The target is the YgjP-like metallopeptidase domain-containing protein from Eubacteriales.

Target sequence: MNIVKRNVKARVVVNSSIERHPVPVLGVDYKVKIVYKNIKITELDVENKTIKISLPNKYKKMSNKEILDLAIEKMYEQIANVEIERAMEKTRIMLGFAPEEYEIAKMKTLGTCKERKITINPEIVKYNRKVIDYVVLHQYCHLKYKTHSKKFFEMLEKYQPDYKKCEEILLNI

Starting minibinder sequence: MISLEEVEEGIAYFERELAKAETPEEARRLERRVFRFIVRVLVESGGAEDYKEGEKRLYKILLQAGLFQVFEEAHQKRNS

In silico complex, binder last:
């Protein structure tokens, strides 16, 4: 009777993996998971708020921190290029004017407007699209009003009536 | 549904606008807009069910290519 149970407890092979959580993307917390495989080309799969990155074995010499930092920074850069352009174009159409130029650059704040140039921090992609739109709209308002005057907030509220909810999100992080 | 003619017209439009770009930053802004155009093509050709799925699929392709590039660059630096 008891002989049958001895061989059921075969050792489960534990896959070697590297993880980071939470990694916020557009207001959603993801888990980033690295798995090394015998493959030639990096593969990416997204399922159930998990970003699975399968890497060729040759990259194993890099530390866990290096791998995760490179992957996450690159993903944020690429998402920022797409999402900030979307927000800039949406705002340009809505307001009927644009800055002379804009750029995407790391800085202490999430956005600035100096003269007729807007700069947006790529870190903004950690937040949902409504917050991204708010930050862009805020800088567009500075093309008209240099200070946070009554007219500045009247313009901001006209185009985004619930802007204070976005401010609350930004203050709590 | 997007027609073949509309796809060809969209491609021609971006090619003309890129030719008019006077600065590298103007060209980069136009290239960023290509993402939304490709998503539209994918959805309206029936390759994706809606814009949300189309964006998801295009992001997967974009991120996969970028990750391959950044890790190859890092690997080459360690082996030089």
């Amino acid at each position: 009777m008891n002989i049958v149970k001895r061989n059921v407890k075969a050792r489960v092979v534990v896959n070697s993996s590297i993880e980071r959580h939470p990694v916020p993307v557009l207001g959603v917390d993801y888990k980033v998971k690295i798995v090394y495989k015998n493959i030639k080309i990096t593969e990416l799969d997204v399922e159930n708020k998990t970003i699975k990155i399968s890497l060729p074995n040759k990259y194993k010499k890099m530390s866990n921190k290096e791998i995760l930092d490179l992957a996450i920074e690159k993903m944020y850069e690429q998402i920022a290029n797409v999402e900030i352009e979307r927000a800039m174009e949406k705002t340009r159409i809505m307001l009927g004017f644009a800055p002379e130029e804009y750029e995407i650059a790391k800085m202490k704040t999430l956005g600035t407007c100096k003269e007729r140039k807007i700069t947006i921090n790529p870190e903004i992609v950690k937040y949902n699209r409504k917050v991204i739109d708010y930050v862009v709209l805020h800088q567009y308002c500075h093309l008209k009003y240099k200070t946070h005057s009554k007219k500045f907030f009247e313009m901001l509220e006209k185009y985004q009536p619930d802007y204070k909810k976005c401010e609350e999100i930004l203050l709590n992080i | 549904m997007i027609s073949l003619e509309e796809v060809e017209e969209g491609i021609a439009y971006f090619e003309r606008e890129l030719a008019k770009a006077e600065t590298p930053e103007e060209a980069r802004r136009l290239e960023r807009r290509v993402f939304r155009f490709i998503v539209r093509v994918l959805v309206e050709s029936g390759g994706a069910e809606d814009y949300k799925e189309g964006e998801k699929r295009l992001y997967k392709i974009l991120l996969q290519a970028g990750l391959f590039q950044v890790f190859e660059e890092a690997h080459q630096k360690r082996n030089s």

All structures and binding effects described here are predicted by computation, not measured.

## Mutant 1: Gly66Ala/Phe71Val/Glu72Ala

In silico, the affinity of Gly66Ala/Phe71Val/Glu72Ala falls far below that of the baseline, the best design so far, and no reliable pose emerges. All three positions lie in binder helix 3. Gly66 only grazes the target, but Phe71 nestles among target Leu55, Tyr59, Met62, Ile67, Leu70 and Ala71, while Glu72 forms a salt bridge with target Lys58 and a hydrogen bond with target Tyr59. Shrinking the ring and removing the charge could both be costly.

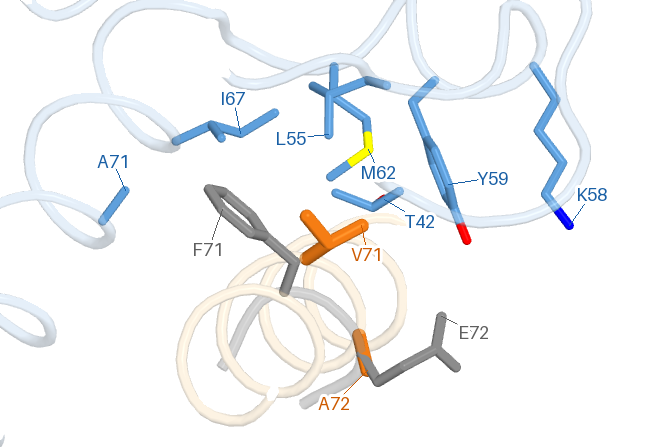
Phe71Val and Glu72Ala near target Leu55, Lys58, Tyr59 and Met62, with old side chains gray, new ones orange and target residues blue. In every panel, a dashed line is a polar contact in that particular model; only those that persist from model to model count as bonds in the text.

## Mutant 2: Phe35Lys/Arg36Glu/Phe71Leu

Phe35Lys/Arg36Glu/Phe71Leu, placed in the baseline, shifts predicted binding unfavorably. In helix 2, Lys35 still touches target Val82, but reversing the charge at 36 loses the salt bridge to target Glu85. Leu71 reaches only target Tyr59, Ile67 and Leu70. Either loss could contribute.

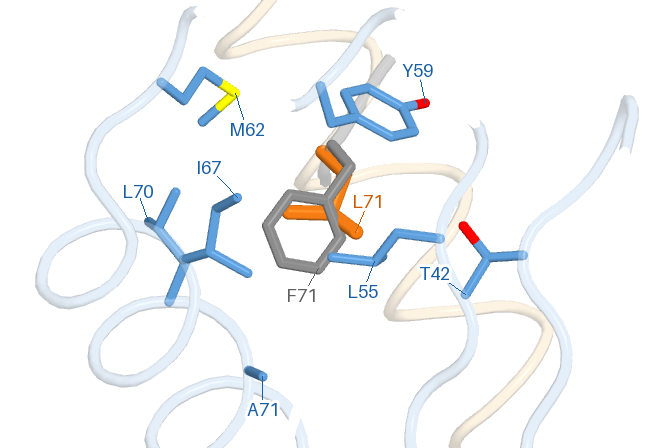
Phe71Leu amid target Leu55, Tyr59, Met62, Ile67 and Leu70.

## Mutant 3: Arg32Ala/Leu67Arg/Phe68Met

Judged against the baseline, Arg32Ala/Leu67Arg/Phe68Met confers greatly diminished predicted binding, with no trustworthy pose. Binder Arg32 normally lies against target Asn81 and Glu85 and hydrogen-bonds to Tyr102, and binder Phe68 covers target Ile41. Binder Leu67 sits among target Ile53, Ala71 and Met75, where burying a charge is probably expensive, though that mutation is not isolated.

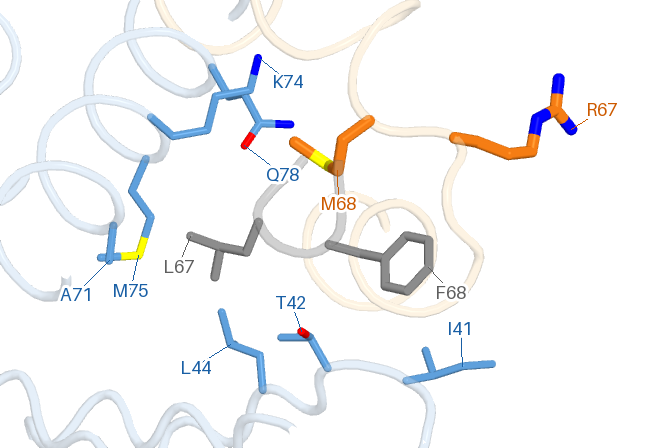
Leu67Arg and Phe68Met, overlaid on the baseline pose, near target Ile41, Leu44, Ala71 and Met75.

## Mutant 4: Phe35Tyr

The computed affinity of Phe35Tyr declines relative to the baseline. Both rings rest on target Val82, while binder Leu67 trades target Met75 for Lys74. The added hydroxyl gains no hydrogen bond to the target, so extra polarity may simply be unhelpful here.

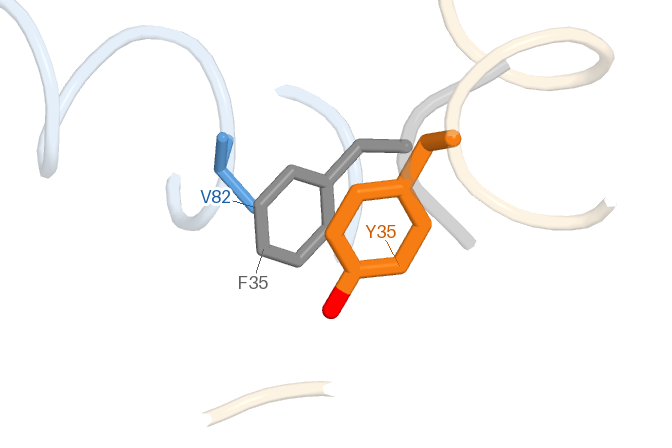
Phe35Tyr beside target Val82.

## Mutant 5: Glu72Val

Glu72Val is predicted to shift binding unfavorably. Valine only brushes target Tyr59, and cannot replace the hydrogen bond to it or the salt bridge to target Lys58. The carboxylate appears to be doing useful work.

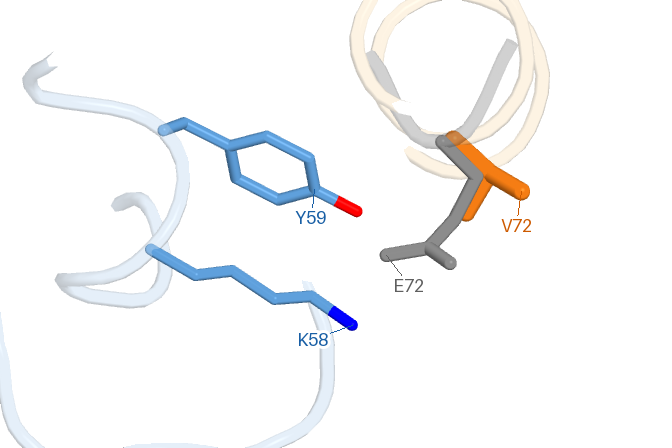
Glu72Val beside target Lys58 and Tyr59.

## Mutant 6: Glu72Tyr

Against the baseline, Glu72Tyr confers much weaker predicted binding, and the binder cannot be placed with confidence. Tyrosine can hydrogen-bond but, like valine, offers target Lys58 no negative charge. Its bulk may add to the penalty.

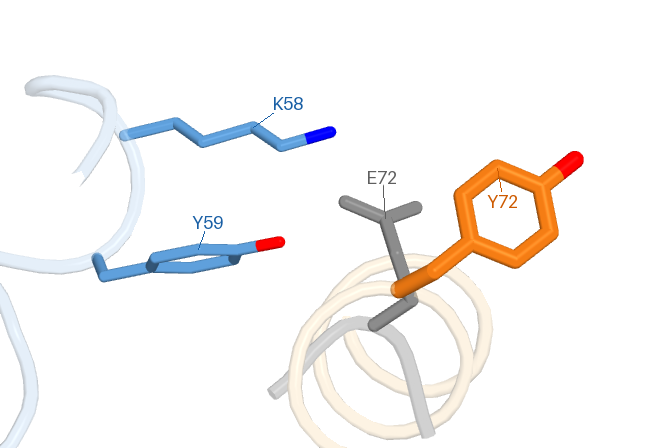
Glu72Tyr, overlaid on the baseline pose, beside target Lys58 and Tyr59.

## Mutant 7: Arg36Tyr/Leu62Pro/Phe71Ser

In silico, the affinity of Arg36Tyr/Leu62Pro/Phe71Ser drops steeply, leaving no dependable pose. Tyr36 cannot form a salt bridge with target Glu85, and Ser71 is too small and polar to fill the phenylalanine's pocket. Proline may also distort helix 3 where Leu62 meets target Gln78 and hydrogen-bonds to it through the backbone. These effects cannot be separated.

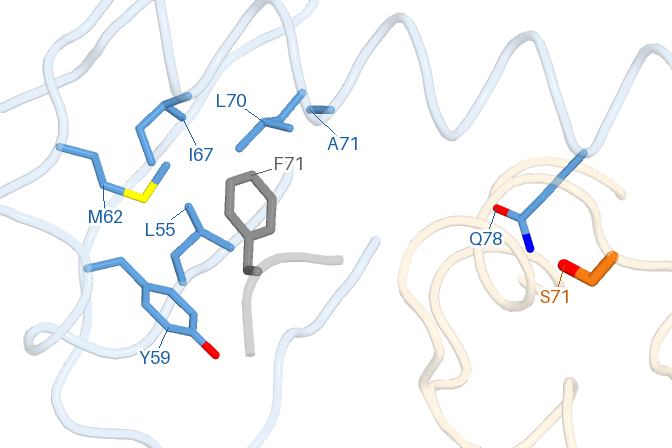
Phe71Ser, overlaid on the baseline pose, amid target Leu55, Tyr59, Met62 and Ile67.

## Mutant 8: Val70Asn

Val70Asn, placed in the baseline, shifts modelled binding sharply for the worse, and no convincing pose results. Binder Val70 leans on target Lys74. A lysine has a long hydrocarbon stem beneath its charge, which probably suits valine better than a polar amide. Asparagine is also a poor helix former.

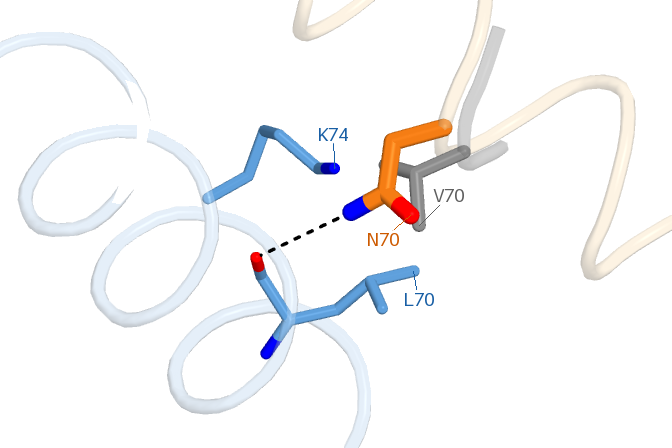
Val70Asn near target Leu70 and Lys74.

## Mutant 9: Gly66Asn

Compared with the baseline, Gly66Asn confers diminished predicted binding. Where glycine hardly reaches target Lys74 and Gln78, asparagine makes a hydrogen bond to Gln78. Elsewhere, binder Arg32 gains salt bridges, but binder Glu55 loses its own with target Arg129, and packing on target Ile79 and Val82 is reduced. A new hydrogen bond need not mean a net gain.

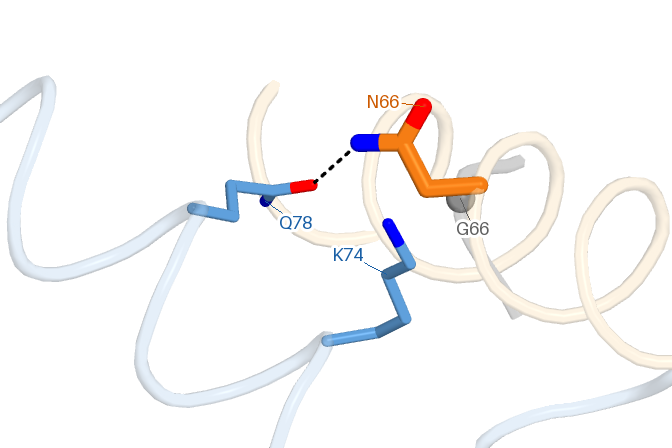
Gly66Asn beside target Lys74 and Gln78.

## Mutant 10: Arg78Ile

The computed affinity of Arg78Ile falls far below the baseline's. Near the end of helix 3, Arg78 lies against target Met62 and pairs with target Glu66. Isoleucine does neither, touching target Lys61 instead as the pose shifts. The arginine's reach and charge seem to hold this end in place.

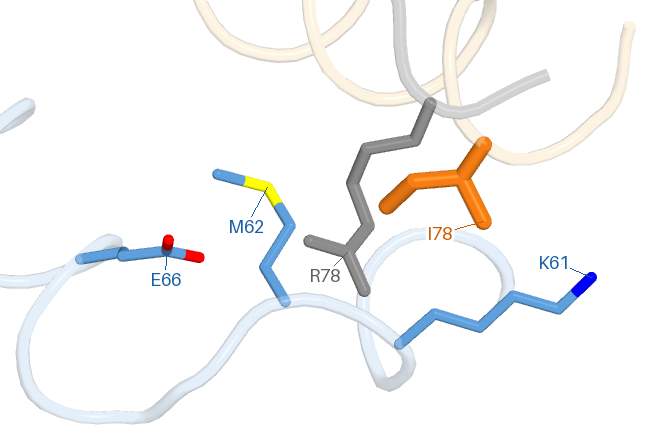
Arg78Ile near target Lys61, Met62 and Glu66.

## Mutant 11: Gly66Ala

Gly66Ala, alone in the baseline, shifts predicted binding very favorably and is carried forward. The new methyl group rests against target Lys74 and Gln78. Binder Glu25 also gains contact with target Tyr102, although binder Leu62 loses its backbone hydrogen bond to Gln78. Alanine probably fills a small gap and steadies the helix better than glycine or asparagine. Mutant 1 carried it too, which points to the other two mutations as the cause of that decline.

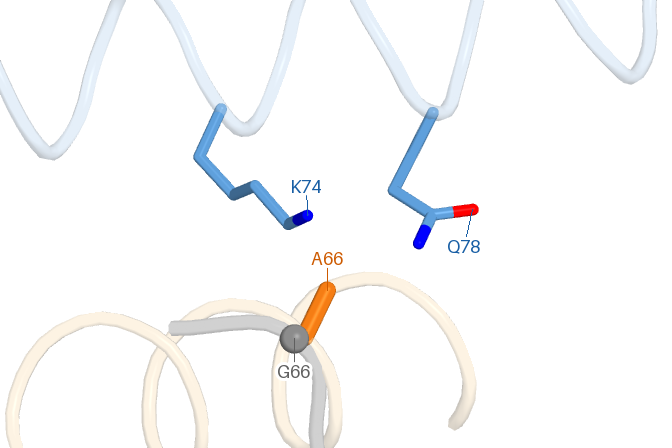
Gly66Ala beside target Lys74 and Gln78.

## Mutant 12: His75Met

Judged against the new baseline, His75Met confers essentially no change in predicted binding. Methionine keeps the histidine's contact with target Tyr59 but loses that with Lys58, suggesting that the imidazole ring is not essential. His75 stays.

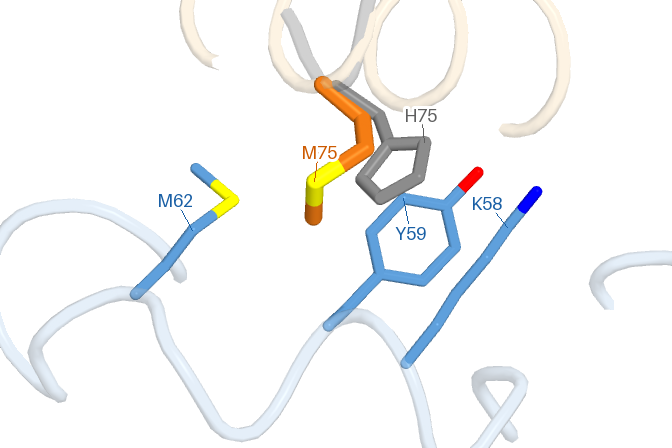
His75Met near target Lys58, Tyr59 and Met62.

## Mutant 13: Phe35Lys

In silico, the affinity of Phe35Lys declines greatly. In this baseline Phe35 only skims target Val82, and lysine makes no lasting target contact, while binder Glu25 and Arg28 lose some packing. So slight a direct contact does not explain the size of the drop. Together with Phe35Tyr, it suggests a preference for a nonpolar side chain, perhaps partly to support the binder's own fold.

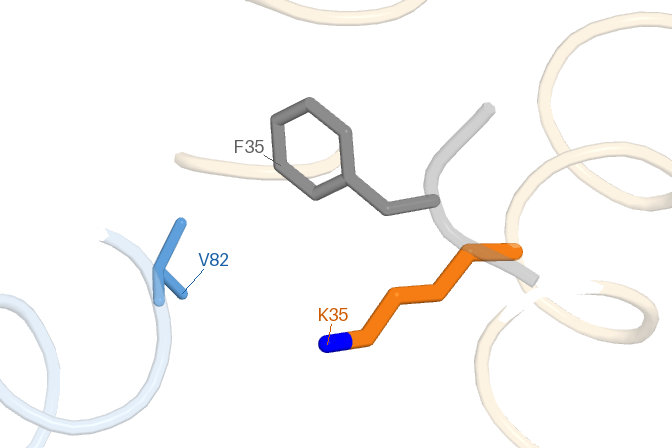
Phe35Lys near target Val82.

## Mutant 14: Phe71Tyr

Phe71Tyr leaves predicted binding about where it was and is not adopted. The ring still meets target Leu55, Tyr59, Ile67 and Leu70. It loses target Met62 and Ala71 but gains a hydrogen bond to the backbone of Ile67, which may compensate. Unlike at position 35, the hydroxyl has a partner.

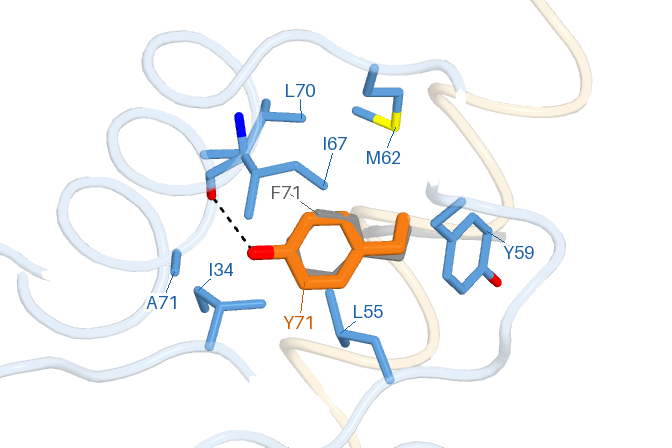
Phe71Tyr amid target Leu55, Tyr59, Met62, Ile67 and Leu70.

## Mutant 15: Arg28Tyr/Arg36His/Phe71Glu

Against the baseline, Arg28Tyr/Arg36His/Phe71Glu confers far poorer predicted binding, without a credible pose. In the baseline, Arg28 touches target Asn81, Glu85, Tyr102 and Ile104, and Arg36 pairs with target Glu89. Replacing them removes positive charge beside an acidic patch, while Glu71 aims a carboxylate at a hydrophobic pocket. Any of the three could contribute.

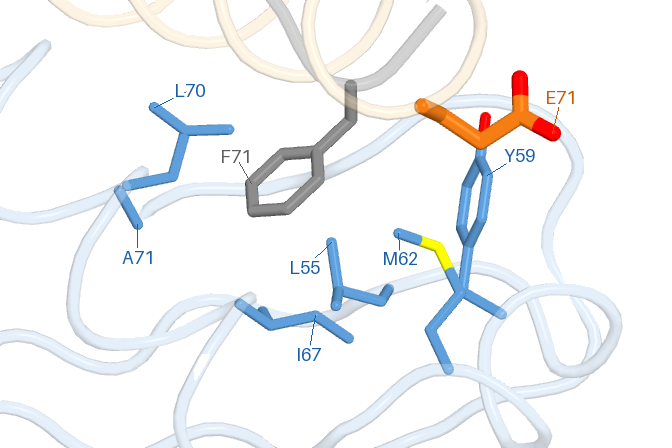
Phe71Glu amid target Leu55, Tyr59, Met62, Ile67 and Leu70.

## Mutant 16: Leu63Ile/Ala66Asp/Leu67Lys

The computed affinity of Leu63Ile/Ala66Asp/Leu67Lys falls steeply, and its placement is uncertain. Ile63 changes the shape presented to target Met75 and Ile79, Asp66 replaces the well-fitting methyl with a charge, and Lys67 brings another charge toward target Ile53, Ala71 and Met75. As in mutant 3, burying charge is a plausible but unproven cause.

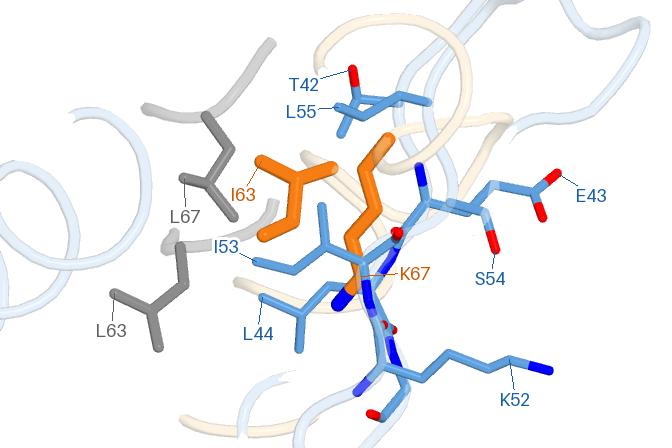
Leu67Lys and Leu63Ile, overlaid on the baseline pose, near target Thr42, Leu44, Ile53 and Leu55.

## Mutant 17: Glu15Arg/Arg28Lys/Glu31Met

Glu15Arg/Arg28Lys/Glu31Met, placed in the baseline, shifts predicted binding very favorably, and all three mutations are carried forward. Position 15, in helix 1, has no steady target contact before or after. Lys28 gives up the arginine's contacts, and Met31 just reaches target Gln78, where glutamate had no stable partner.

Elsewhere, binder Glu25 leaves target Tyr102, while binder Phe35 gains target Asn81 and Glu85, and binder Ile38 gains Val82. Helix 2 seems to settle differently, engaging more through its nonpolar residues. The direct contacts do not explain the gain, and no single mutation can be credited.

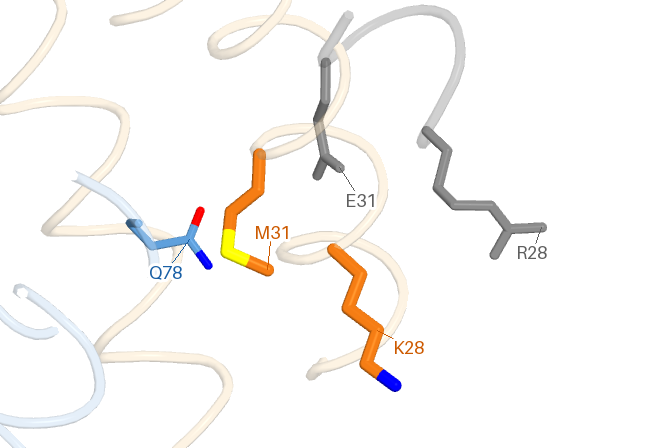
Arg28Lys and Glu31Met near target Gln78, with the earlier binder overlaid on the mutant's pose.

## Mutant 18: Val39Ile/Leu42Ile/Glu55Arg

Judged against that baseline, Val39Ile/Leu42Ile/Glu55Arg confers greatly diminished predicted binding. Binder Val39 normally meets target Val82 and Glu85, Leu42 meets target Arg86, and Glu55 pairs with target Arg129. None of the replacements keeps a stable contact, and binder Phe35 loses its packing too. Charge repulsion at 55, altered shape in helix 2, or both may be responsible.

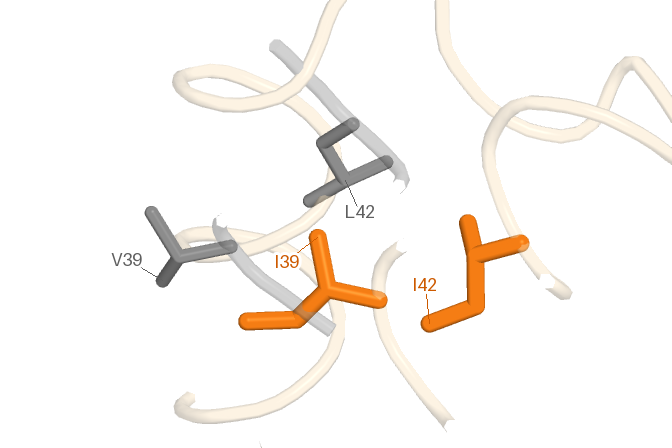
Val39Ile and Leu42Ile, with the earlier binder overlaid on the mutant's pose and no target residue near enough to draw.

## What the target asks of a binder

The best design is mutant 17, which carries Glu15Arg/Arg28Lys/Glu31Met/Gly66Ala. It is predicted to bind far better than the start, with a confidently modelled interface.

Final sequence: MISLEEVEEGIAYFRRELAKAETPEEAKRLMRRVFRFIVRVLVESGGAEDYKEGEKRLYKILLQAALFQVFEEAHQKRNS

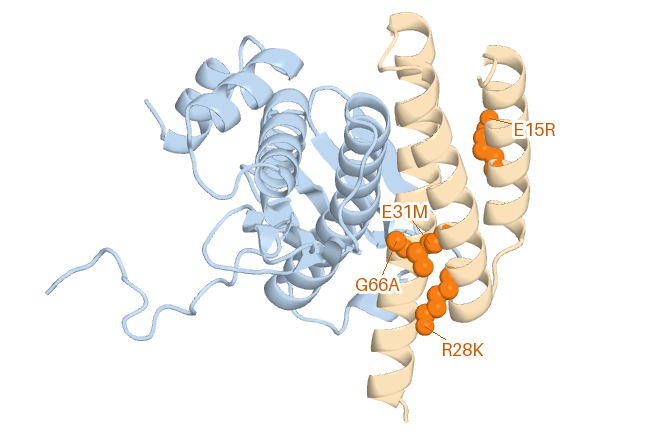
The final complex, with the target pale blue, the binder pale orange and side chains that differ from the start as orange spheres.

The predictions favor a nonpolar face on binder helix 3. Position 71 suits phenylalanine or tyrosine in the pocket around target Leu55, Tyr59 and Ile67. Leu63 and Leu67 cover target Met75, and Phe68 covers target Ile41, though these three were only changed in combinations. Against target Lys74, alanine is favored at 66 and valine at 70.

Matched charges flank this face, with binder Glu72 pairing with target Lys58 and binder Arg78 with target Glu66, while position 75 tolerates histidine or methionine. Less directly tested are the salt bridges from binder Glu55 to target Arg129 and from binder Lys60 to target Asp45, and the hydrogen bonds from binder Tyr59 to target Glu83 and from binder Gln64 to the backbone of target Leu44. On helix 2, the predictions favor keeping Phe35, Ile38, Val39 and Leu42 against the target helix bearing Val82 and Arg86.

They disfavor tyrosine or lysine at 35, asparagine at 66 or 70, and loss of the charge at 72 or 78. With less certainty, since the evidence comes from combined mutations, they also disfavor a charge at 67 and a smaller or charged side chain at 71.